Edits to a minibinder against a Micrococcaceae calcium-binding protein

Target, the calcium-binding protein: MEVPTARRVRNAAAGLILAVTLIAGTTPAQASERPIDITGYSVSSLTVADSNCRNVTVKASSKVKSDYDDAYAIIDVTRNGGVVHSLWFENRKVSDRATICPSWDGLGAYKVGPADVSASYSYWDSYYQSTWTEYVDYTDRTSKTFYVRGKTKSSLTAKRSGSKVALTAKAQVYSPEKYRYGQYNAKKAKFQVKSGNSWKTLKTVNLKKGTAKLTVKQSKKKSYRLSIPTASWATATNSKSVSK

Starting binder, 72 residues: MTFAEKLFKRLAVSVAKETGLFEELEDIIRNGGLKDAEKLLNYMELYDDFSPSTIFLYKKWIEHYEREEREK

The site lay mostly on the target's strands, where acidic residues (D70, D76, D116, D137) sat among aromatic and aliphatic ones (Y72, I74, W88). Binder helices 1 and 4 covered this surface, while helix 2 reached target C101 and W104. All structures and binding outcomes here were predicted by a model, not measured.

1. With the starting design as the baseline, K60Y in helix 4 lowered predicted affinity. The lysine had formed a salt bridge with target D70 and rested against Y72. The tyrosine hydrogen-bonded to target Y72 and reached I74, but the bridge was gone, the binder shifted, and its L57, H64 and R67 each lost a contact. The charge pair probably helped hold helix 4 in place.

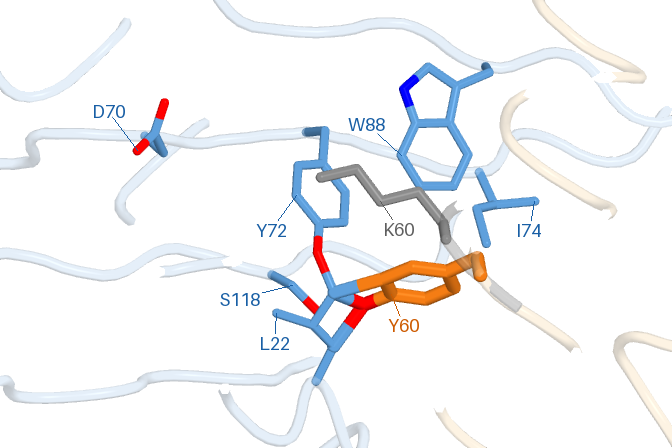
K60Y beside target D70, Y72 and I74, with the old side chain gray, the new one orange and target residues blue. In every panel, a dashed line is a polar contact in that particular model; a bond that most other predictions lack is treated as absent in the text.

2. One would expect the helix 2 mutant F22Y to bind about as tightly as the starting design. The phenylalanine had lain against target C101 and W104, and the tyrosine kept only W104. Elsewhere, binder V13 met target V83 and binder K17 met target H85. The added hydroxyl seemed tolerated, but was not kept.

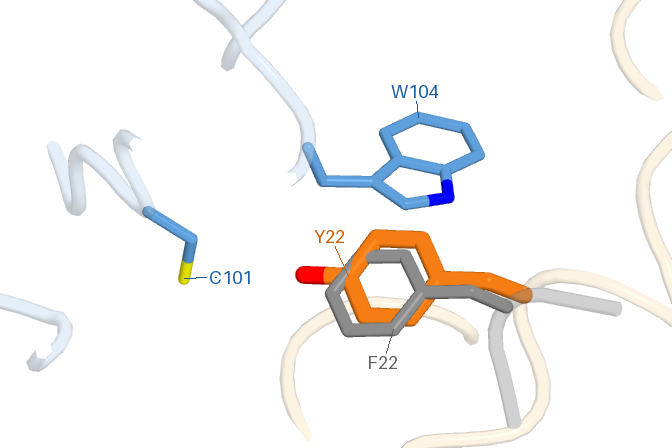
F22Y beside target C101 and W104.

3. For predicted binding, E63K in helix 4 was detrimental. The glutamate had sat near the like charge of target D70, and the lysine turned that encounter into a salt bridge. Meanwhile, binder S53 lost its hydrogen bond to target D96. That loss may have contributed, but the contacts at position 63 did not explain the result.

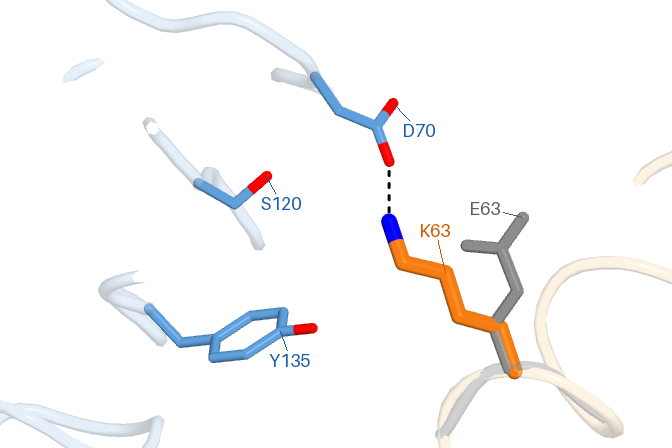
E63K with target D70, S120 and Y135.

4. Mutant F50M, in a binder loop, gave a predicted affinity gain and became the best design so far. Neither side chain held a steady contact with the target, and the only addition was binder V13 against target V83. The flexible methionine may have let the binder settle differently, an indirect effect that the contacts could not establish.

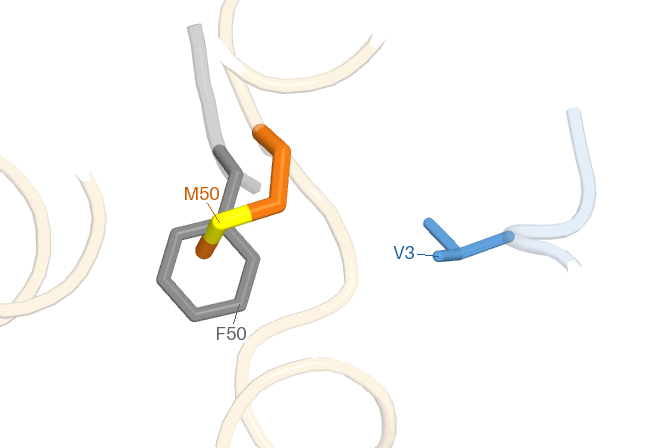
F50M with target V3.

5. With K17G, L57F and I62T introduced, predicted affinity fell sharply, and the binder could no longer be placed reliably. In helix 1, K17 had hydrogen-bonded to the backbone of target V84 and T99 and paired with D105. In helix 4, L57 had touched target I74, while I62 had no lasting partner. Trading an anchoring lysine for helix-weakening glycine was a plausible cause, though no edit was tested alone.

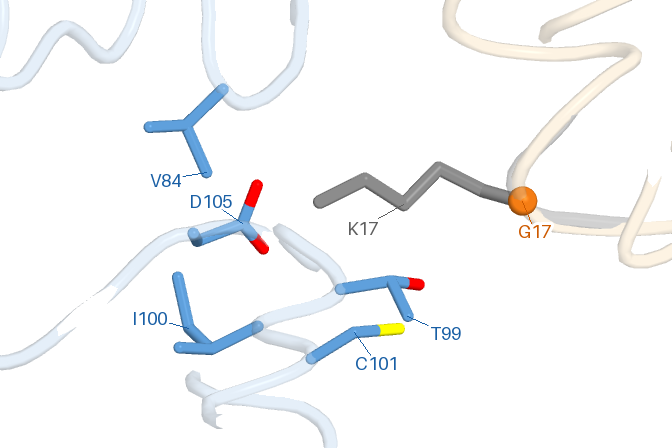
K17G, laid onto the earlier design's pose, with target V84, T99 and D105.

6. By the model's reckoning, F22V was a weaker binder than the best design so far. Valine kept target W104 but not C101. Binder K17 and I29 gained contact with W104, while binder E26 lost it and V13 left target V83. Tyrosine had given up C101 without penalty, so valine's short, branched shape, which suits helices poorly, seemed the likelier problem.

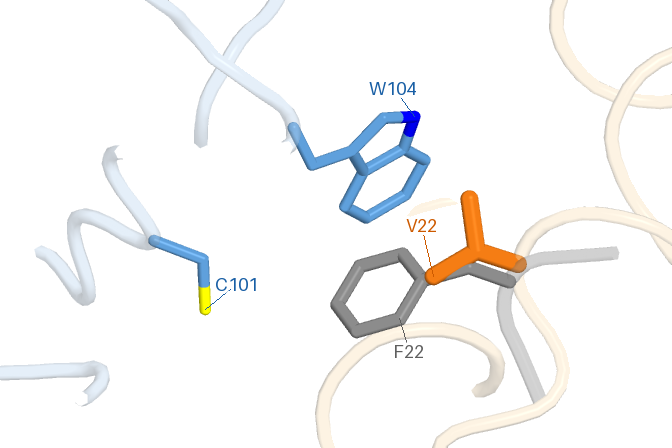
F22V beside target C101 and W104.

7. Against the best design so far, Y58F in helix 4 greatly lowered predicted affinity. Neither ring contacted the target steadily. Yet binder F22 came off target C101 and W104, and binder K17 stopped packing against target T99, while binder F3 and R10 gained contacts. The hydroxyl may have supported the binder's own structure and thereby the position of helix 2.

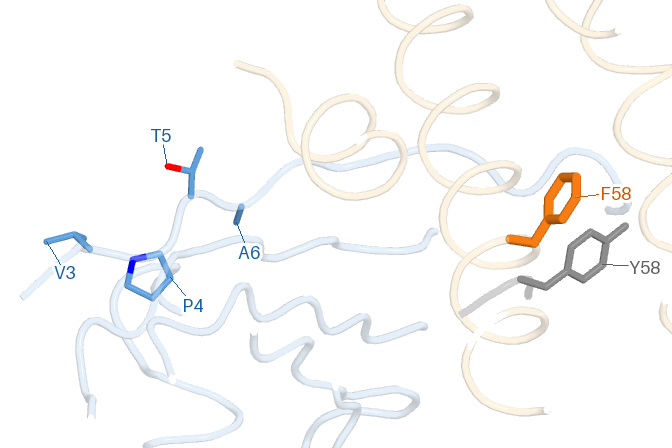
Y58F with target V3, P4, T5 and A6.

8. F22L was expected to bind about as tightly as the best design so far, and was not carried forward. Leucine preserved the contacts with target C101 and W104, although binder V13 left target V83. A sufficiently long hydrophobic side chain apparently served here without being aromatic.

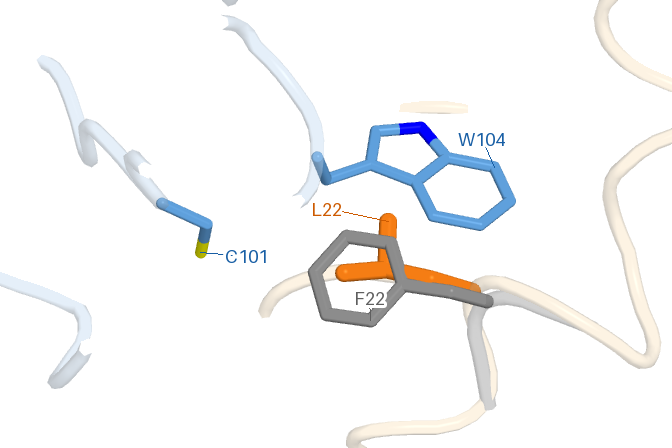
F22L beside target C101 and W104.

9. For modelled binding, F3R in helix 1 was beneficial, and it joined F50M in the best design so far. The phenylalanine had simply rested on target D116 and S118. The arginine formed salt bridges with target D116 and D137, and hydrogen-bonded to S118 and the backbone of V117 and Y138. A cation with several hydrogen-bond donors appeared to suit this acidic patch better than a nonpolar ring.

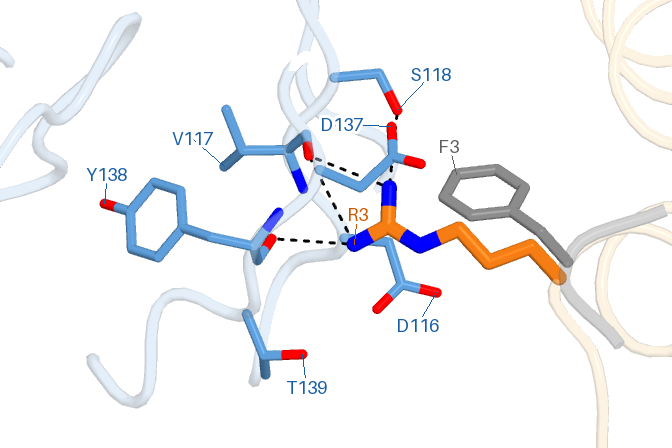
F3R with target D116, V117, S118, D137 and Y138.

10. The mutant combining R10H, H64F and E71D gave a large predicted affinity loss. Binder R10 had bridged target D76 and D116; the shorter, mostly neutral histidine hydrogen-bonded to D76 and S86 instead. Binder F64 could not keep the hydrogen bond to target Y72, and position 71 had no steady partner before or after. The binder also shifted. The lost salt bridges were a likely cost, inseparable here from the other changes.

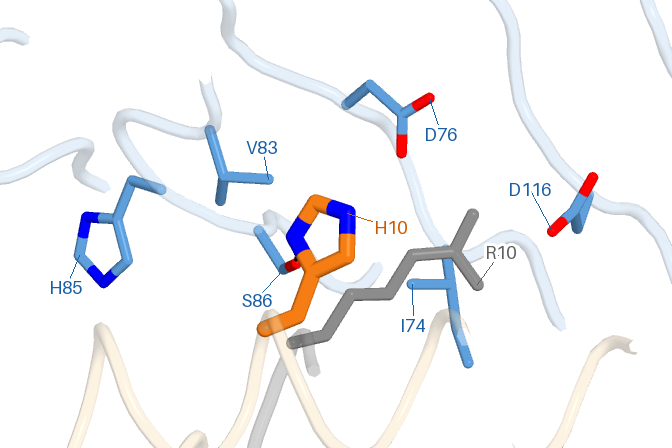
R10H with target I74, D76, S86 and D116.

11. With P52E, S53K and F56Y introduced into helix 4, predicted affinity rose, and all three were carried forward. Binder E52 leaned on target W88, which the proline had only grazed. Binder K53 reached further than serine, pairing with target D96, lying against S86 and W88, and hydrogen-bonding to the backbone of S86 and R97. Binder Y56 kept target W88 and exchanged Y72 and I74 for a hydrogen bond to E90. The added polar contacts plausibly helped, but the credit belonged to the set.

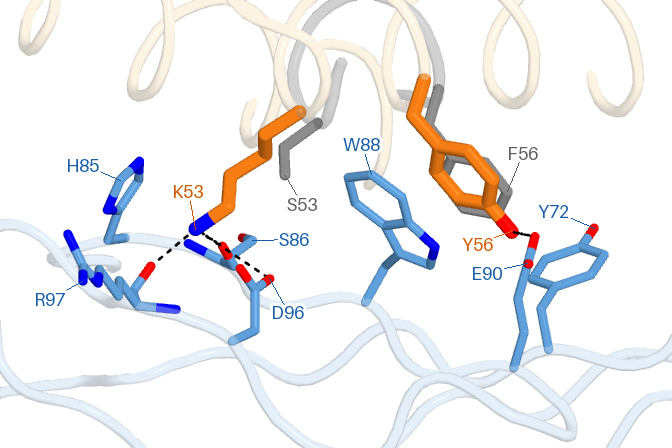
S53K and F56Y with target S86, W88, E90, D96 and R97.

12. By the model's reckoning, E52L was about as good a binder as the best design so far, and glutamate stayed. Leucine only brushed target W88, against which the glutamate had packed. That contact therefore seemed to contribute little.

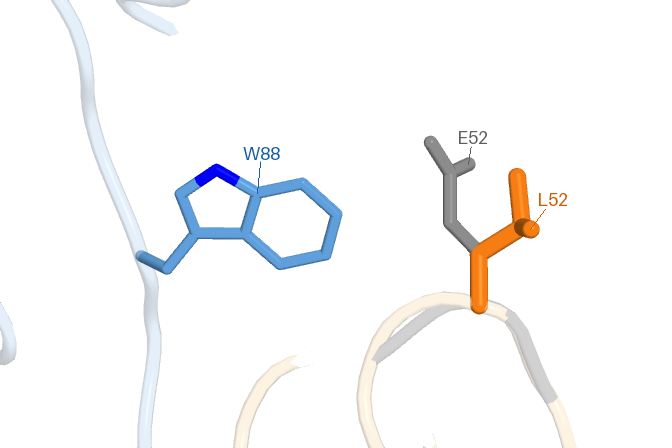
E52L beside target W88.

13. Relative to the best design so far, E26D in helix 2 kept predicted affinity near baseline. Both acids lay against target W104. The binder shifted, bringing its Y58 to target A12 and its Y65 to target V3, with no evident net benefit. Either side-chain length seemed acceptable, and the edit was not kept.

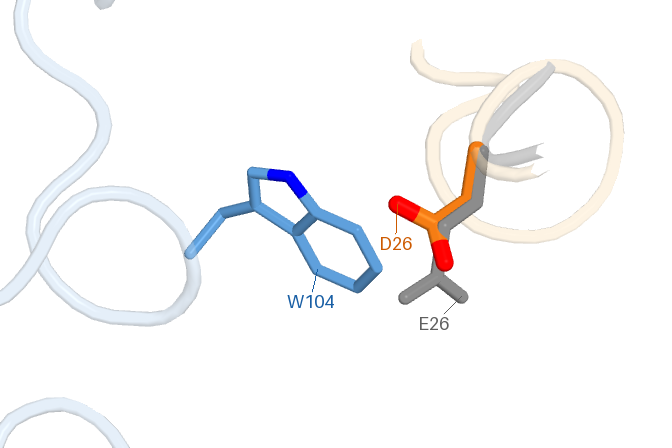
E26D beside target W104, with the old binder laid onto the new pose.

14. One would expect the mutant with R3M, E26Q and K53S to bind far more weakly than the best design so far. Binder M3 still touched target D116 but had none of the arginine's salt bridges or hydrogen bonds. Binder S53 replaced the lysine's network with a hydrogen bond to target W88, and binder Q26 scarcely reached target W104. Removing two cations from acidic patches probably mattered, although the individual costs were unresolved.

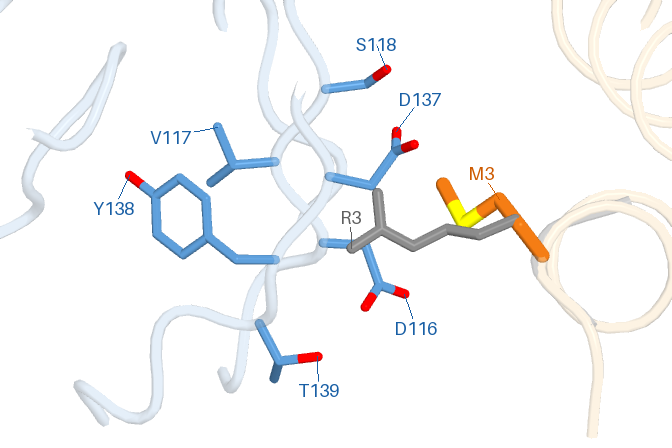
R3M with target D116, S118 and D137.

15. For predicted binding, E63D was neutral and was not adopted. The shorter aspartate withdrew from target D70 and found no other steady partner. Together with E63K, this suggested that the apparent repulsion at position 63 was not limiting the design.

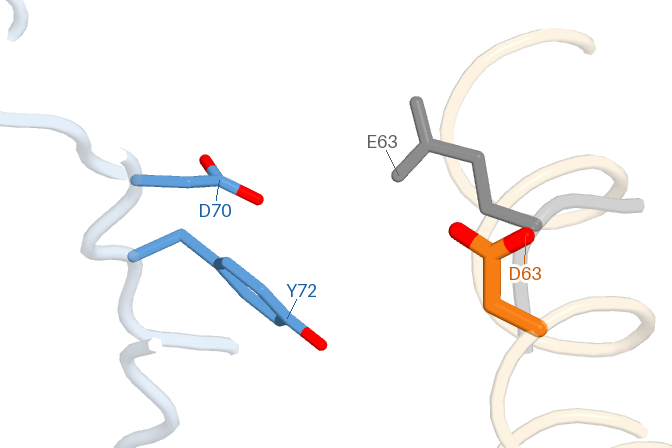
E63D with target D70 and Y72.

16. Mutant E52W gave a predicted affinity loss. Unlike glutamate, tryptophan made no lasting contact with target W88, though binder L57 and K60 now did. Binder K53 lost its packing against target S86, and binder Y56 its hydrogen bond to target E90. Since leucine had been tolerated, the larger ring may have disturbed its neighbours.

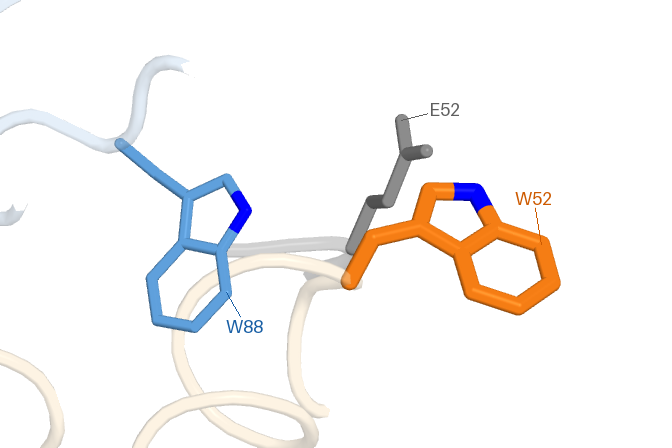
E52W with target W88.

17. With F22L, Y56W and R70K introduced, predicted affinity held roughly steady, and the edits were not kept. Binder L22 again covered target C101 and W104. Binder W56 gave up target E90 and lay across Y72, I74 and W88, while position 70 lost a faint contact with target Y135. Packing also changed around binder R10, K17 and K53. Broader nonpolar contact may have offset the lost hydrogen bond.

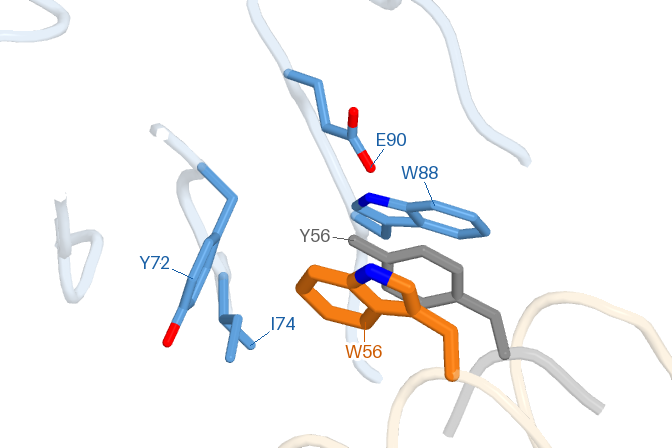
Y56W with target Y72, I74, W88 and E90.

The best design overall was mutant 11, which carried F3R, F50M, P52E, S53K and F56Y. It was predicted to bind far better than the start, with a confidently modelled interface.

Final binder: MTRAEKLFKRLAVSVAKETGLFEELEDIIRNGGLKDAEKLLNYMELYDDMSEKTIYLYKKWIEHYEREEREK

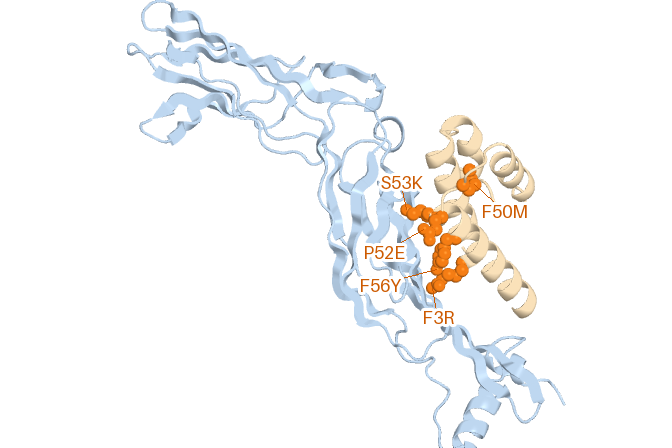
The final complex, with the target pale blue, the binder pale orange and side chains that differ from the start as orange spheres.

The predictions favored long cationic side chains facing the target's aspartates. On binder helix 1, R3 paired with target D116 and D137, R10 with target D76 and D116, and K17 with target D105. On helix 4, K53 paired with target D96 and K60 with target D70. Binder R3, K17 and K53 also hydrogen-bonded to the target backbone. Single edits supported the choices at positions 3 and 60, whereas the evidence for 10, 17 and 53 came from combinations.

Alongside these charges, the predictions favored an aromatic residue or leucine at binder position 22 against target W104, and accommodated different aromatic rings at 56 against target W88. They also preferred M50 and Y58 in the binder, for reasons that direct contacts did not explain. They argued against removing the cationic anchors, and against valine at 22, tryptophan at 52, phenylalanine at 58 and lysine at 63, where even a new salt bridge came with weaker predicted binding.